The target was a protein annotated as containing a domain like the C-terminal domain of the endonuclease subunit of the type I restriction enzyme HindI. The site lay mainly across two helical stretches, which mixed small and hydrophobic side chains with polar and acidic ones, and extended to the N-terminal loop.

Target sequence: MRPKRFTPLLSHDELAFYDAVAQNQSAVELQGEEVLAQIARELVGVMQRDTKTDWTVRDDVRAKLRSSIKRLLVKYRYPPDKQPEAIKLVIEQMEALAPHYAERARHAG

The starting binder was a nanobody of 115 residues: QLQLVESGGGLVQAGGSMRLSCAASRNIEYYRVGWHRQAPGKQRELVAKILLRVTQYADSVKGRFTISRDNTKNTVYLQMNSLKVEDTAVYYCAARDMTTGQSYWGQGTQVTVSS

The predicted pose of the binder on its target:
Amino acid sequence: MRPKRFTPLLSHDELAFYDAVAQNQSAVELQGEEVLAQIARELVGVMQRDTKTDWTVRDDVRAKLRSSIKRLLVKYRYPPDKQPEAIKLVIEQMEALAPHYAERARHAG
Amino acid sequence: QLQLVESGGGLVQAGGSMRLSCAASRNIEYYRVGWHRQAPGKQRELVAKILLRVTQYADSVKGRFTISRDNTKNTVYLQMNSLKVEDTAVYYCAARDMTTGQSYWGQGTQVTVSS
């Protein structure tokens, strides 16, 4: 595992998604860390757009979220055989971030 | 400032188990937290890290070590099983504030694995 390499640093949310997509070593080797960082930045956008409701408990909303994440991984040619695990990990990070996101949205508000 | 205090180190026979704790002075739920180790004459290396629900491990410890956290106690753990002599090192807890990029380190705890 390596120290931070990005300039500027990834935000907290971006790094959380980076860790999810970078856990698979073959993806890091094939795509490169900068491509994975860009995927992570765009996943923040997916979360912002697709978590306006109580998505953590609604199966239909979660299915749409899985599809949005998958489209993004396909866009960047993330290894197809590793996509299901990456999607699972991304969703787990989104679930952990959800209360923090709701709190920030209320204060920004 | 964030304070980190490691504990749980000591002497253990090869094949044994040990659990390290990293107690934080405040909530670290949204920090990336890692365990690093430094053996005599070697550079410090990352052993395991956790950010929210995602963990990652060095290849040399996969399947033997588990990082976990208890946010109600502001504590991160490293469960070390099937210990080997080459796991002997000072183990450091580190936490990175993802908002600022600032890193904080504990003082280290010695782990010695005897054959």
């Amino acid at each position: 595992m390596r120290p931070k390499r990005f300039t500027p640093l990834l935000s907290h949310d971006e790094l959380a998604f980076y860790d999810a997509v970078a856990q698979n070593q073959s993806a890091v080797e094939l795509q490169g860390e900068e491509v994975l960082a860009q995927i992570a930045r765009e996943l923040v956008g997916v979360m912002q757009r697709d978590t306006k409701t109580d998505w953590t408990v609604r199966d239909d909303v979660r299915a749409k979220l899985r599809s949005s994440i998958k489209r993004l991984l396909v866009k960047y040619r993330y290894p197809p055989d590793k996509q299901p695990e990456a999607i699972k990990l991304v969703i787990e990070q989104m679930e952990a971030l959800a209360p923090h996101y709701a709190e920030r949205a209320r204060h920004a508000g | 400032q964030l304070q980190l205090v490691e504990s749980g180190g000591g002497l253990v026979q090869a094949g044994g188990s040990m659990r390290l704790s990293c107690a934080a002075s405040r909530n670290i739920e949204y920090y990336r937290v890692g365990w690093h180790r430094q053996a005599p004459g070697k550079q410090r290396e990352l052993v395991a890290k956790i950010l929210l629900r995602v963990t990652q491990y060095a290849d040399s410890v996969k399947g033997r070590f588990t990082i976990s956290r208890d946010n109600t106690k502001n504590t991160v753990y490293l469960q070390m099983n099937s210990l080997k002599v080459e796991d002997t090192a000072v183990y450091y807890c580190a936490a990175r504030d993802m908002t600022t990029g600032q890193s904080y380190w504990g003082q280290g705890t010695q782990v010695t694995v005897s054959s």

All structures and binding changes described here were computational predictions, not experimental observations. Residues are numbered sequentially along each chain, without an antibody numbering scheme.

In the starting model, binder residues 51 to 55 of CDR2 lay across the helices, with further contacts from Tyr30 and Arg32 in CDR1, Met98 in CDR3 and Leu46 in the framework. Each candidate was made from, and compared with, the best design so far, called the reference.

## Candidate 1: position 98

With methionine 98 changed to leucine in CDR3, affinity was estimated to be close to that of the reference. Methionine had rested against target His12 and Leu15. Leucine kept only the Leu15 contact, while binder Leu51 lost its own contact with Leu15. The missing packing apparently mattered little, and the starting design remained the reference.

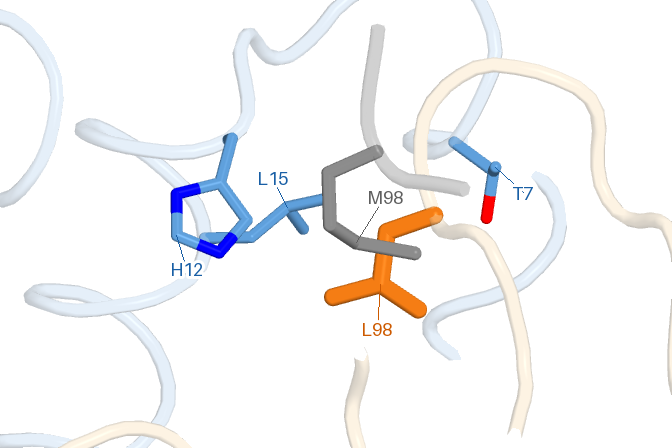
Methionine 98 to leucine, with the old side chain in gray, the new one in orange, and target Thr7, His12 and Leu15 in blue. Throughout, dashed lines are the polar contacts of just the one model drawn; only those that persist from model to model count as bonds in the text.

## Candidate 2: positions 32 and 96

Arginine 32 to isoleucine and arginine 96 to valine were assessed together, and the binder was predicted to underperform the reference. Arg32 had lain against target Leu15 and formed a salt bridge with Asp19, whereas Arg96 in CDR3 only grazed target Lys4. The variant could not be placed reliably on the target, so the loss could not be traced to either substitution. Neither was kept.

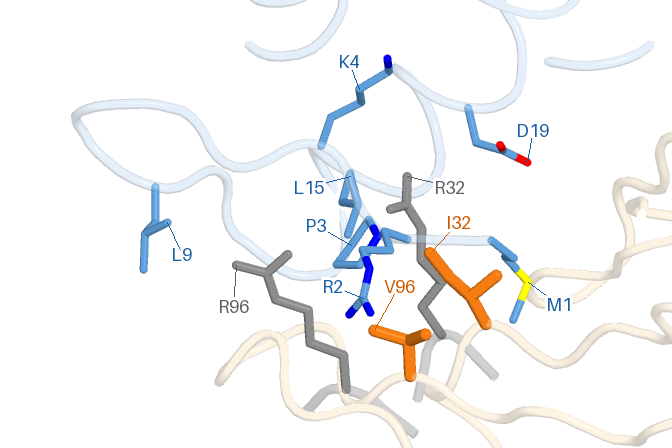
Arginine 32 to isoleucine and arginine 96 to valine, near target Pro3, Lys4, Leu15 and Asp19.

## Candidate 3: position 51

As a variant of the reference, leucine 51 to aspartate was a far weaker predicted binder. This CDR2 leucine had nestled against target His12, Leu15 and Ala16, with a backbone hydrogen bond to Gln93. No dependable binding arrangement emerged for aspartate, plausibly because a carboxylate pays heavily for shedding water against a mostly nonpolar patch. Leucine stayed.

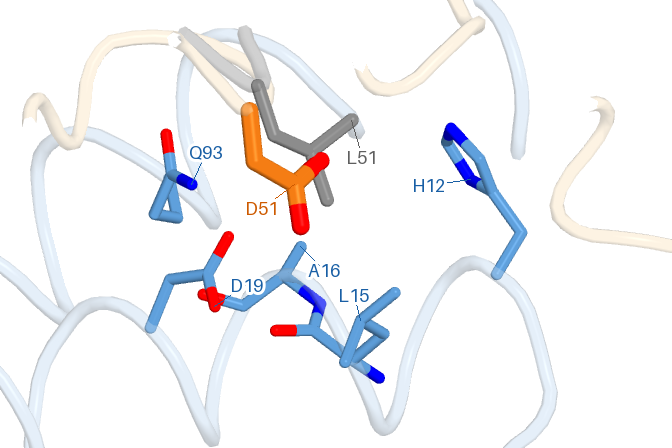
Leucine 51 to aspartate, overlaid on the reference pose beside target His12, Leu15, Ala16 and Gln93.

## Candidate 4: position 30

Tyrosine 30 to glutamine was expected to leave the binder holding the target far less tightly. The CDR1 tyrosine had packed against target His12 and His100, with a backbone hydrogen bond to His12. The variant's placement was uncertain, but a flexible, polar amide was probably a poor replacement for a broad ring against those histidines. The substitution was dropped.

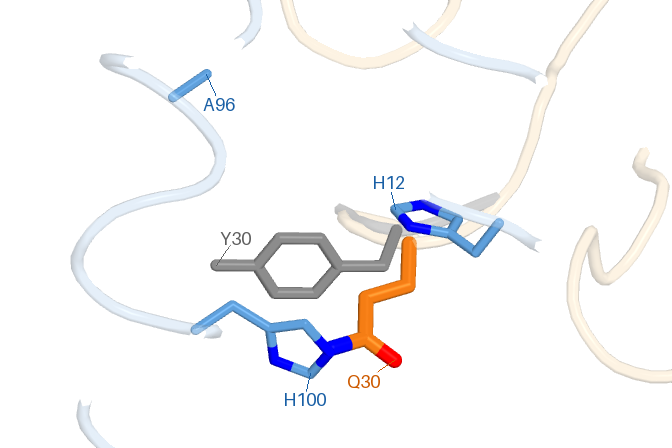
Tyrosine 30 to glutamine, overlaid on the reference pose beside target His12, Ala96 and His100.

## Candidate 5: position 96

The affinity of the arginine 96 to tyrosine variant was estimated to be higher than that of the reference. Where arginine had merely brushed target Lys4, tyrosine settled against Pro3. Aromatic rings pair well with proline, and removing a positive charge near a lysine may also have helped. The gain came despite binder Leu46 losing contact with target Met1, and binder Leu52 with target His12. This candidate became the reference.

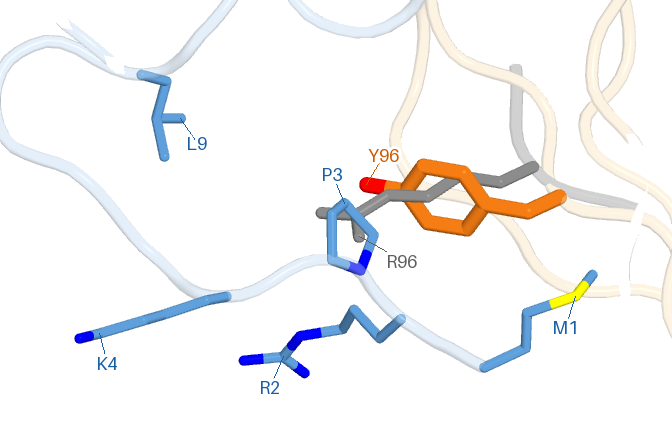
Arginine 96 to tyrosine, beside target Met1, Arg2, Pro3 and Lys4.

## Candidate 6: position 53

When arginine 53 to glutamate was assessed, the binder was predicted to fall far short of the reference. This CDR2 arginine had stretched along target Glu92, Glu95 and Ala96, forming a salt bridge with Glu95 and a backbone hydrogen bond to Gln93. The variant yielded no trustworthy complex. Repulsion between the new carboxylate and the target's glutamates was a likely cause, and arginine was retained.

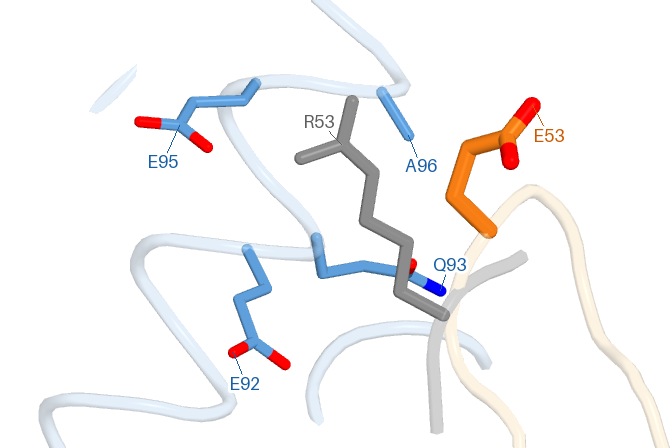
Arginine 53 to glutamate, beside target Glu92, Gln93, Glu95 and Ala96.

## Candidate 7: positions 96 and 98

The variant combining tyrosine 96 to arginine with methionine 98 to glycine was modelled as about as effective a binder as the reference. The restored arginine packed against target Pro3, as tyrosine had. Glycine gave up methionine's contact with target Leu15 and scarcely reached His12, while binder Glu29 gained a hydrogen bond to target His100. Gains and losses may have cancelled. The reference kept Tyr96 and Met98.

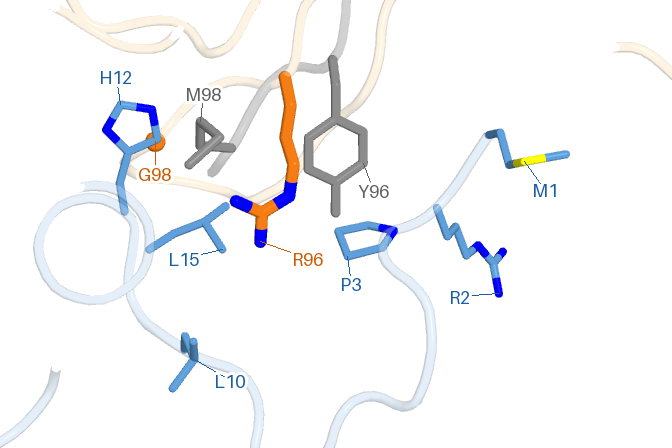
Tyrosine 96 to arginine and methionine 98 to glycine, near target Pro3, His12 and Leu15.

## Candidate 8: positions 53 and 56

Arginine 53 to glycine with glutamine 56 to serine, both in CDR2, was predicted to leave binding far weaker. Glycine removed the side chain that had paired with target Glu95, while Gln56 had only skimmed target Ala22 and Gln23. Losing the arginine seemed the likelier cause, but the substitutions were not separated and the variant's position was unresolved. Both were discarded.

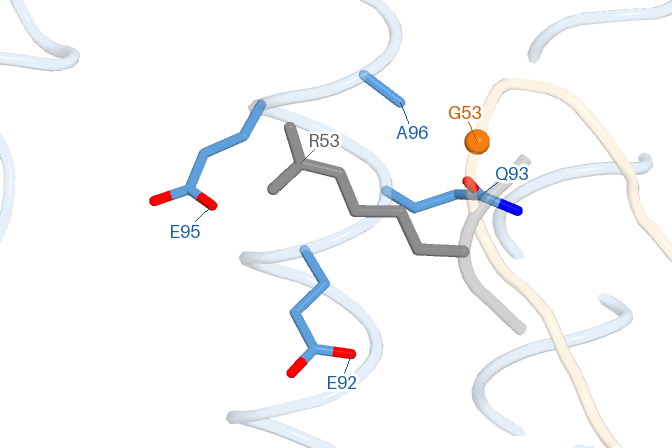
Arginine 53 to glycine, beside target Glu92, Gln93, Glu95 and Ala96.

## Candidate 9: position 34

For glycine 34 to aspartate, estimated affinity was lower than that of the reference. Neither residue at this CDR1 position made a persistent target contact, but nearby binder Arg32 lost its salt bridge to target Asp19. The added charge or bulk may have diverted that arginine, an indirect way to disturb an interface. Glycine stayed.

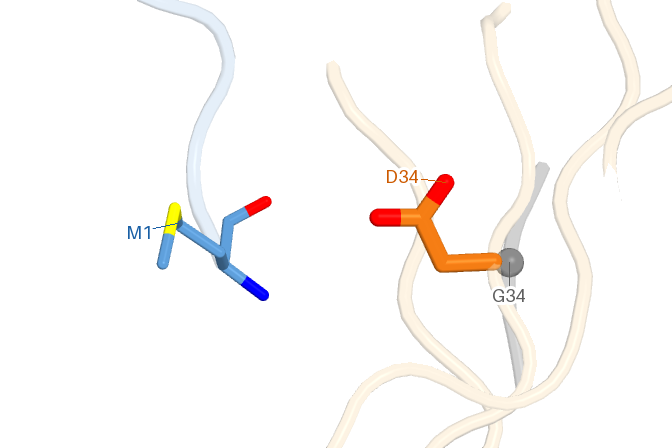
Glycine 34 to aspartate, shown with target Met1.

## Candidate 10: positions 51 and 53

Leucine 51 to tyrosine and arginine 53 to proline were assessed together, and the binder was computed to underperform the reference by a wide margin. No reliable pose was found. Tyrosine may have been too large for leucine's place against target Leu15 and Ala16. Proline could not replace the salt bridge to target Glu95 and may have distorted the backbone that bonded to Gln93. Either could have been responsible, and neither was carried forward.

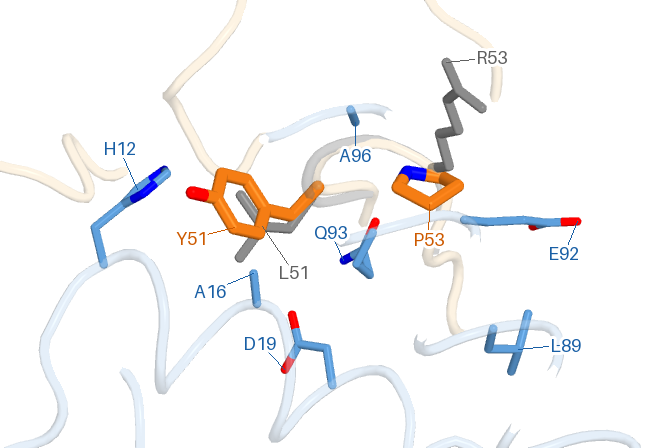
Leucine 51 to tyrosine and arginine 53 to proline, overlaid on the reference pose near target His12, Ala16, Glu92 and Gln93.

## Candidate 11: position 32

As a variant of the reference, arginine 32 to methionine was predicted to bind about equally well. Methionine traded the salt bridge with target Asp19 for packing against Met1 and Pro3. Binder Lys49 took over the pairing with Asp19, and binder Leu51 and Leu52 regained contact with target His12. These adjustments seemed to compensate without adding a benefit, so the reference was unchanged.

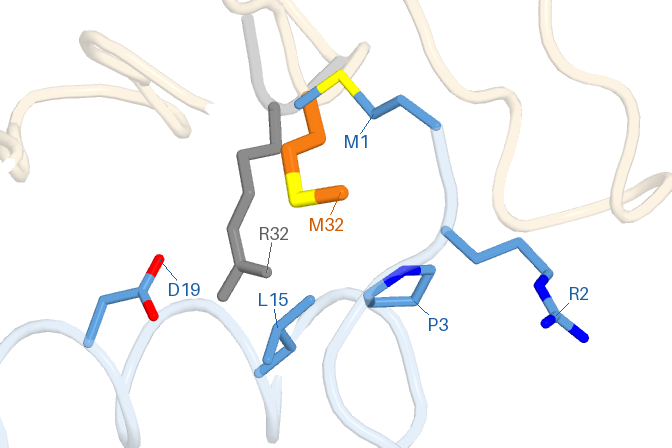
Arginine 32 to methionine, among target Met1, Pro3, Leu15 and Asp19.

## Candidate 12: position 32

Arginine 32 to tyrosine was expected to leave the binder gripping the target more tightly. Like methionine, tyrosine gave up the salt bridge to target Asp19 and lay against Met1 and Pro3. Binder Leu51 and Leu52 again reached target His12, and binder Ala94 now met target Met1. Since methionine had made similar contacts without a gain, the broader, more rigid ring may have fitted the N-terminal loop better. The new reference carried Tyr32 and Tyr96.

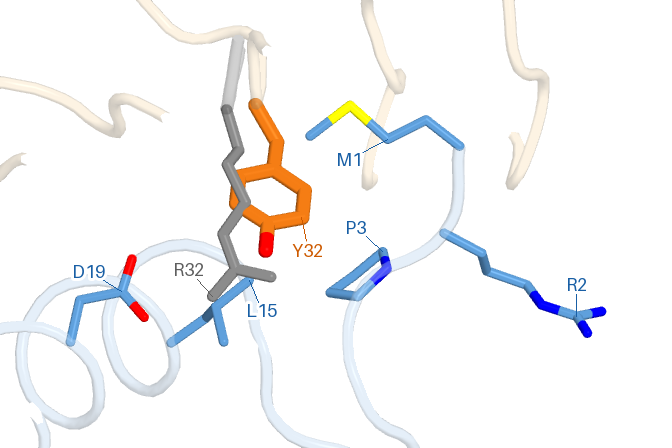
Arginine 32 to tyrosine, among target Met1, Pro3, Leu15 and Asp19.

## Candidate 13: positions 30 and 55

With tyrosine 30 to tryptophan and threonine 55 to proline, affinity was estimated to exceed that of the reference. Tryptophan preserved the packing and backbone hydrogen bond with target His12 and extended to Leu97 and His100. Proline retained threonine's backbone hydrogen bond to target Gln23.

Elsewhere, binder Tyr32 gained packing with target Leu15 and a hydrogen bond to Asp19, and binder Lys49 reached target Met1, although binder Leu52 lost touch with target Gln93. A larger ring and a stiffer CDR2 were both plausible contributors, but neither was tested alone. Both substitutions entered the reference.

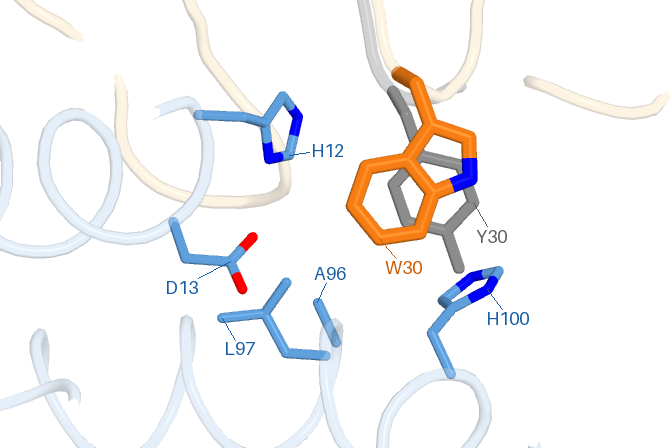
Tyrosine 30 to tryptophan, beside target His12, Leu97 and His100.

## Candidate 14: positions 30 and 32

Tryptophan 30 to tyrosine and tyrosine 32 to arginine were assessed together, and predicted binding fell far below that of the reference. Restoring the original CDR1 removed the indole from target His12, Leu97 and His100, and the phenol from target Met1, Pro3, Leu15 and Asp19. The variant had no well-defined placement. The result agreed with the earlier preference for Tyr32 but did not reveal each position's share, and the reference stood.

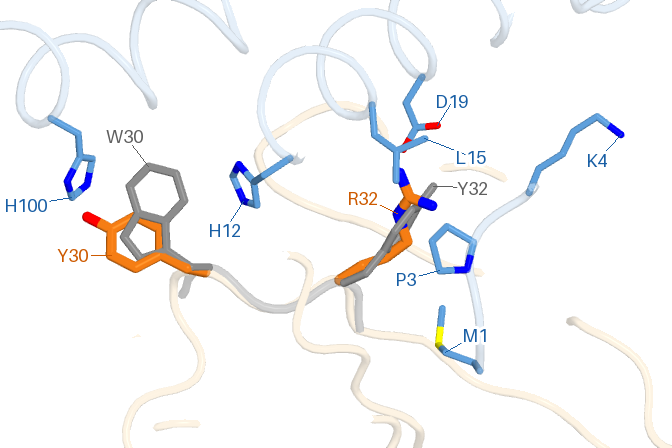
Tryptophan 30 to tyrosine and tyrosine 32 to arginine, overlaid on the reference pose near target Pro3, His12, Asp19 and His100.

## Candidate 15: position 55

The proline 55 to aspartate variant was modelled as about as strong a binder as the reference. The backbone hydrogen bond to target Gln23 persisted, suggesting that the main chain mattered more here than the side chain. Binder Gln56 lost its packing against target Asp19 and Gln23 and shifted its hydrogen bond from the backbone of Asp19 to the side chain, while binder Leu52 regained target Gln93. Proline was kept.

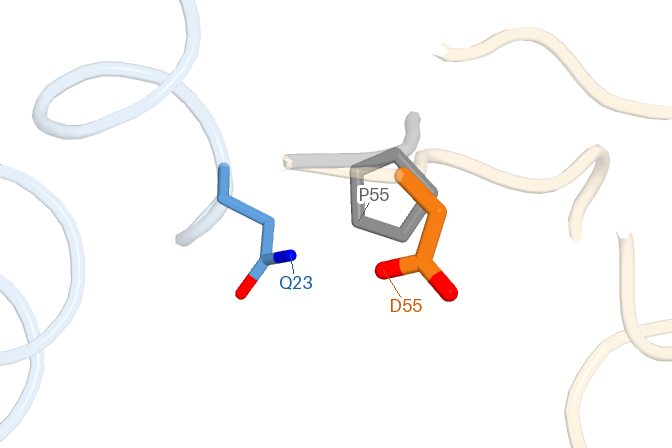
Proline 55 to aspartate, beside target Gln23.

## Candidate 16: position 53

Arginine 53 to isoleucine was predicted to leave the binder attached far less tightly. In the reference, arginine formed salt bridges with target Glu92 and Glu95. Isoleucine still touched Glu92 and kept the backbone hydrogen bond to Gln93, but lost the charge pairing and the packing against Glu95 and Ala96.

Backbone hydrogen bonds from binder Trp30 to target His12 and from binder Leu51 to target Gln93 also disappeared, and extra packing by binder Leu52 did not compensate. Hydrophobic bulk apparently could not replace a long, positive side chain, so arginine remained.

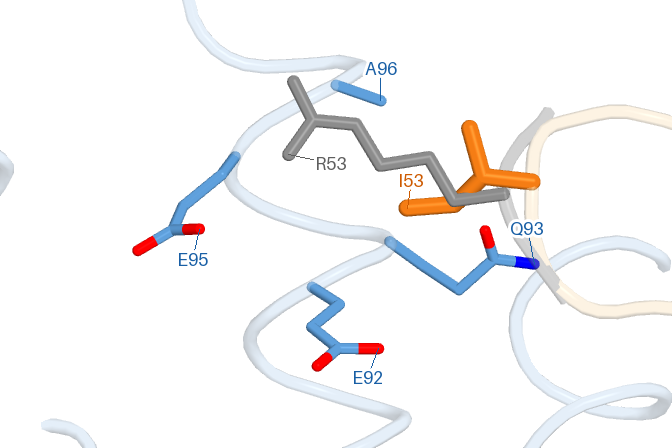
Arginine 53 to isoleucine, beside target Glu92, Gln93, Glu95 and Ala96.

## Candidate 17: positions 29 and 30

For glutamate 29 to asparagine with tryptophan 30 to methionine, estimated affinity was close to that of the reference. Glu29 had only brushed target His100, and asparagine made no lasting contact. Methionine preserved the backbone hydrogen bond to target His12 and the packing against His12 and His100, but missed Leu97. Binder Arg53 also lost its salt bridge to target Glu92. In this pairing at least, a nonaromatic hydrophobic side chain seemed adequate at position 30. The reference was retained.

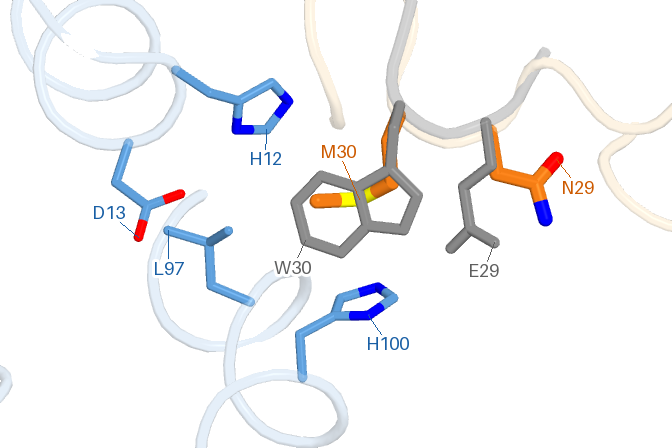
Glutamate 29 to asparagine and tryptophan 30 to methionine, near target His12, Leu97 and His100.

## The resulting design

The best design was candidate 13, which was predicted to bind far better than the starting nanobody. It carried tyrosine 30 to tryptophan, arginine 32 to tyrosine, threonine 55 to proline and arginine 96 to tyrosine.

Final sequence: QLQLVESGGGLVQAGGSMRLSCAASRNIEWYYVGWHRQAPGKQRELVAKILLRVPQYADSVKGRFTISRDNTKNTVYLQMNSLKVEDTAVYYCAAYDMTTGQSYWGQGTQVTVSS

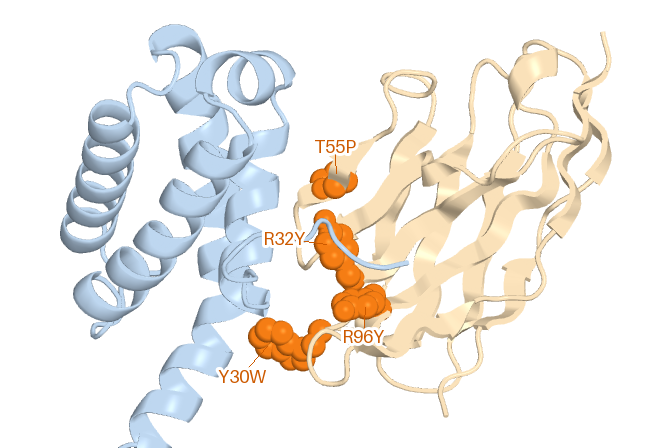
The whole final complex, with the target in pale blue, the binder in pale orange and the side chains that differ from the start as orange spheres.

## What the predictions favored

The predictions favored a CDR2 matched to both helical stretches, with leucine at binder position 51 against target His12, Leu15 and Ala16, and arginine at 53 facing target Glu92 and Glu95. Backbone hydrogen bonds to target Gln93 and Gln23 accompanied these contacts, as did packing by binder Leu52 and Val54, which were never varied. Binder position 30 suited a large, mostly nonpolar side chain against target His12 and His100. Tyrosines at binder positions 32 and 96 each improved predicted binding, apparently by covering the target's N-terminal loop around Met1 and Pro3. Binder positions 55 and 98 were more forgiving.

The choices to avoid in the binder, according to the predictions, were aspartate at 51 or 34, glutamine at 30, and any loss of the positive side chain at 53.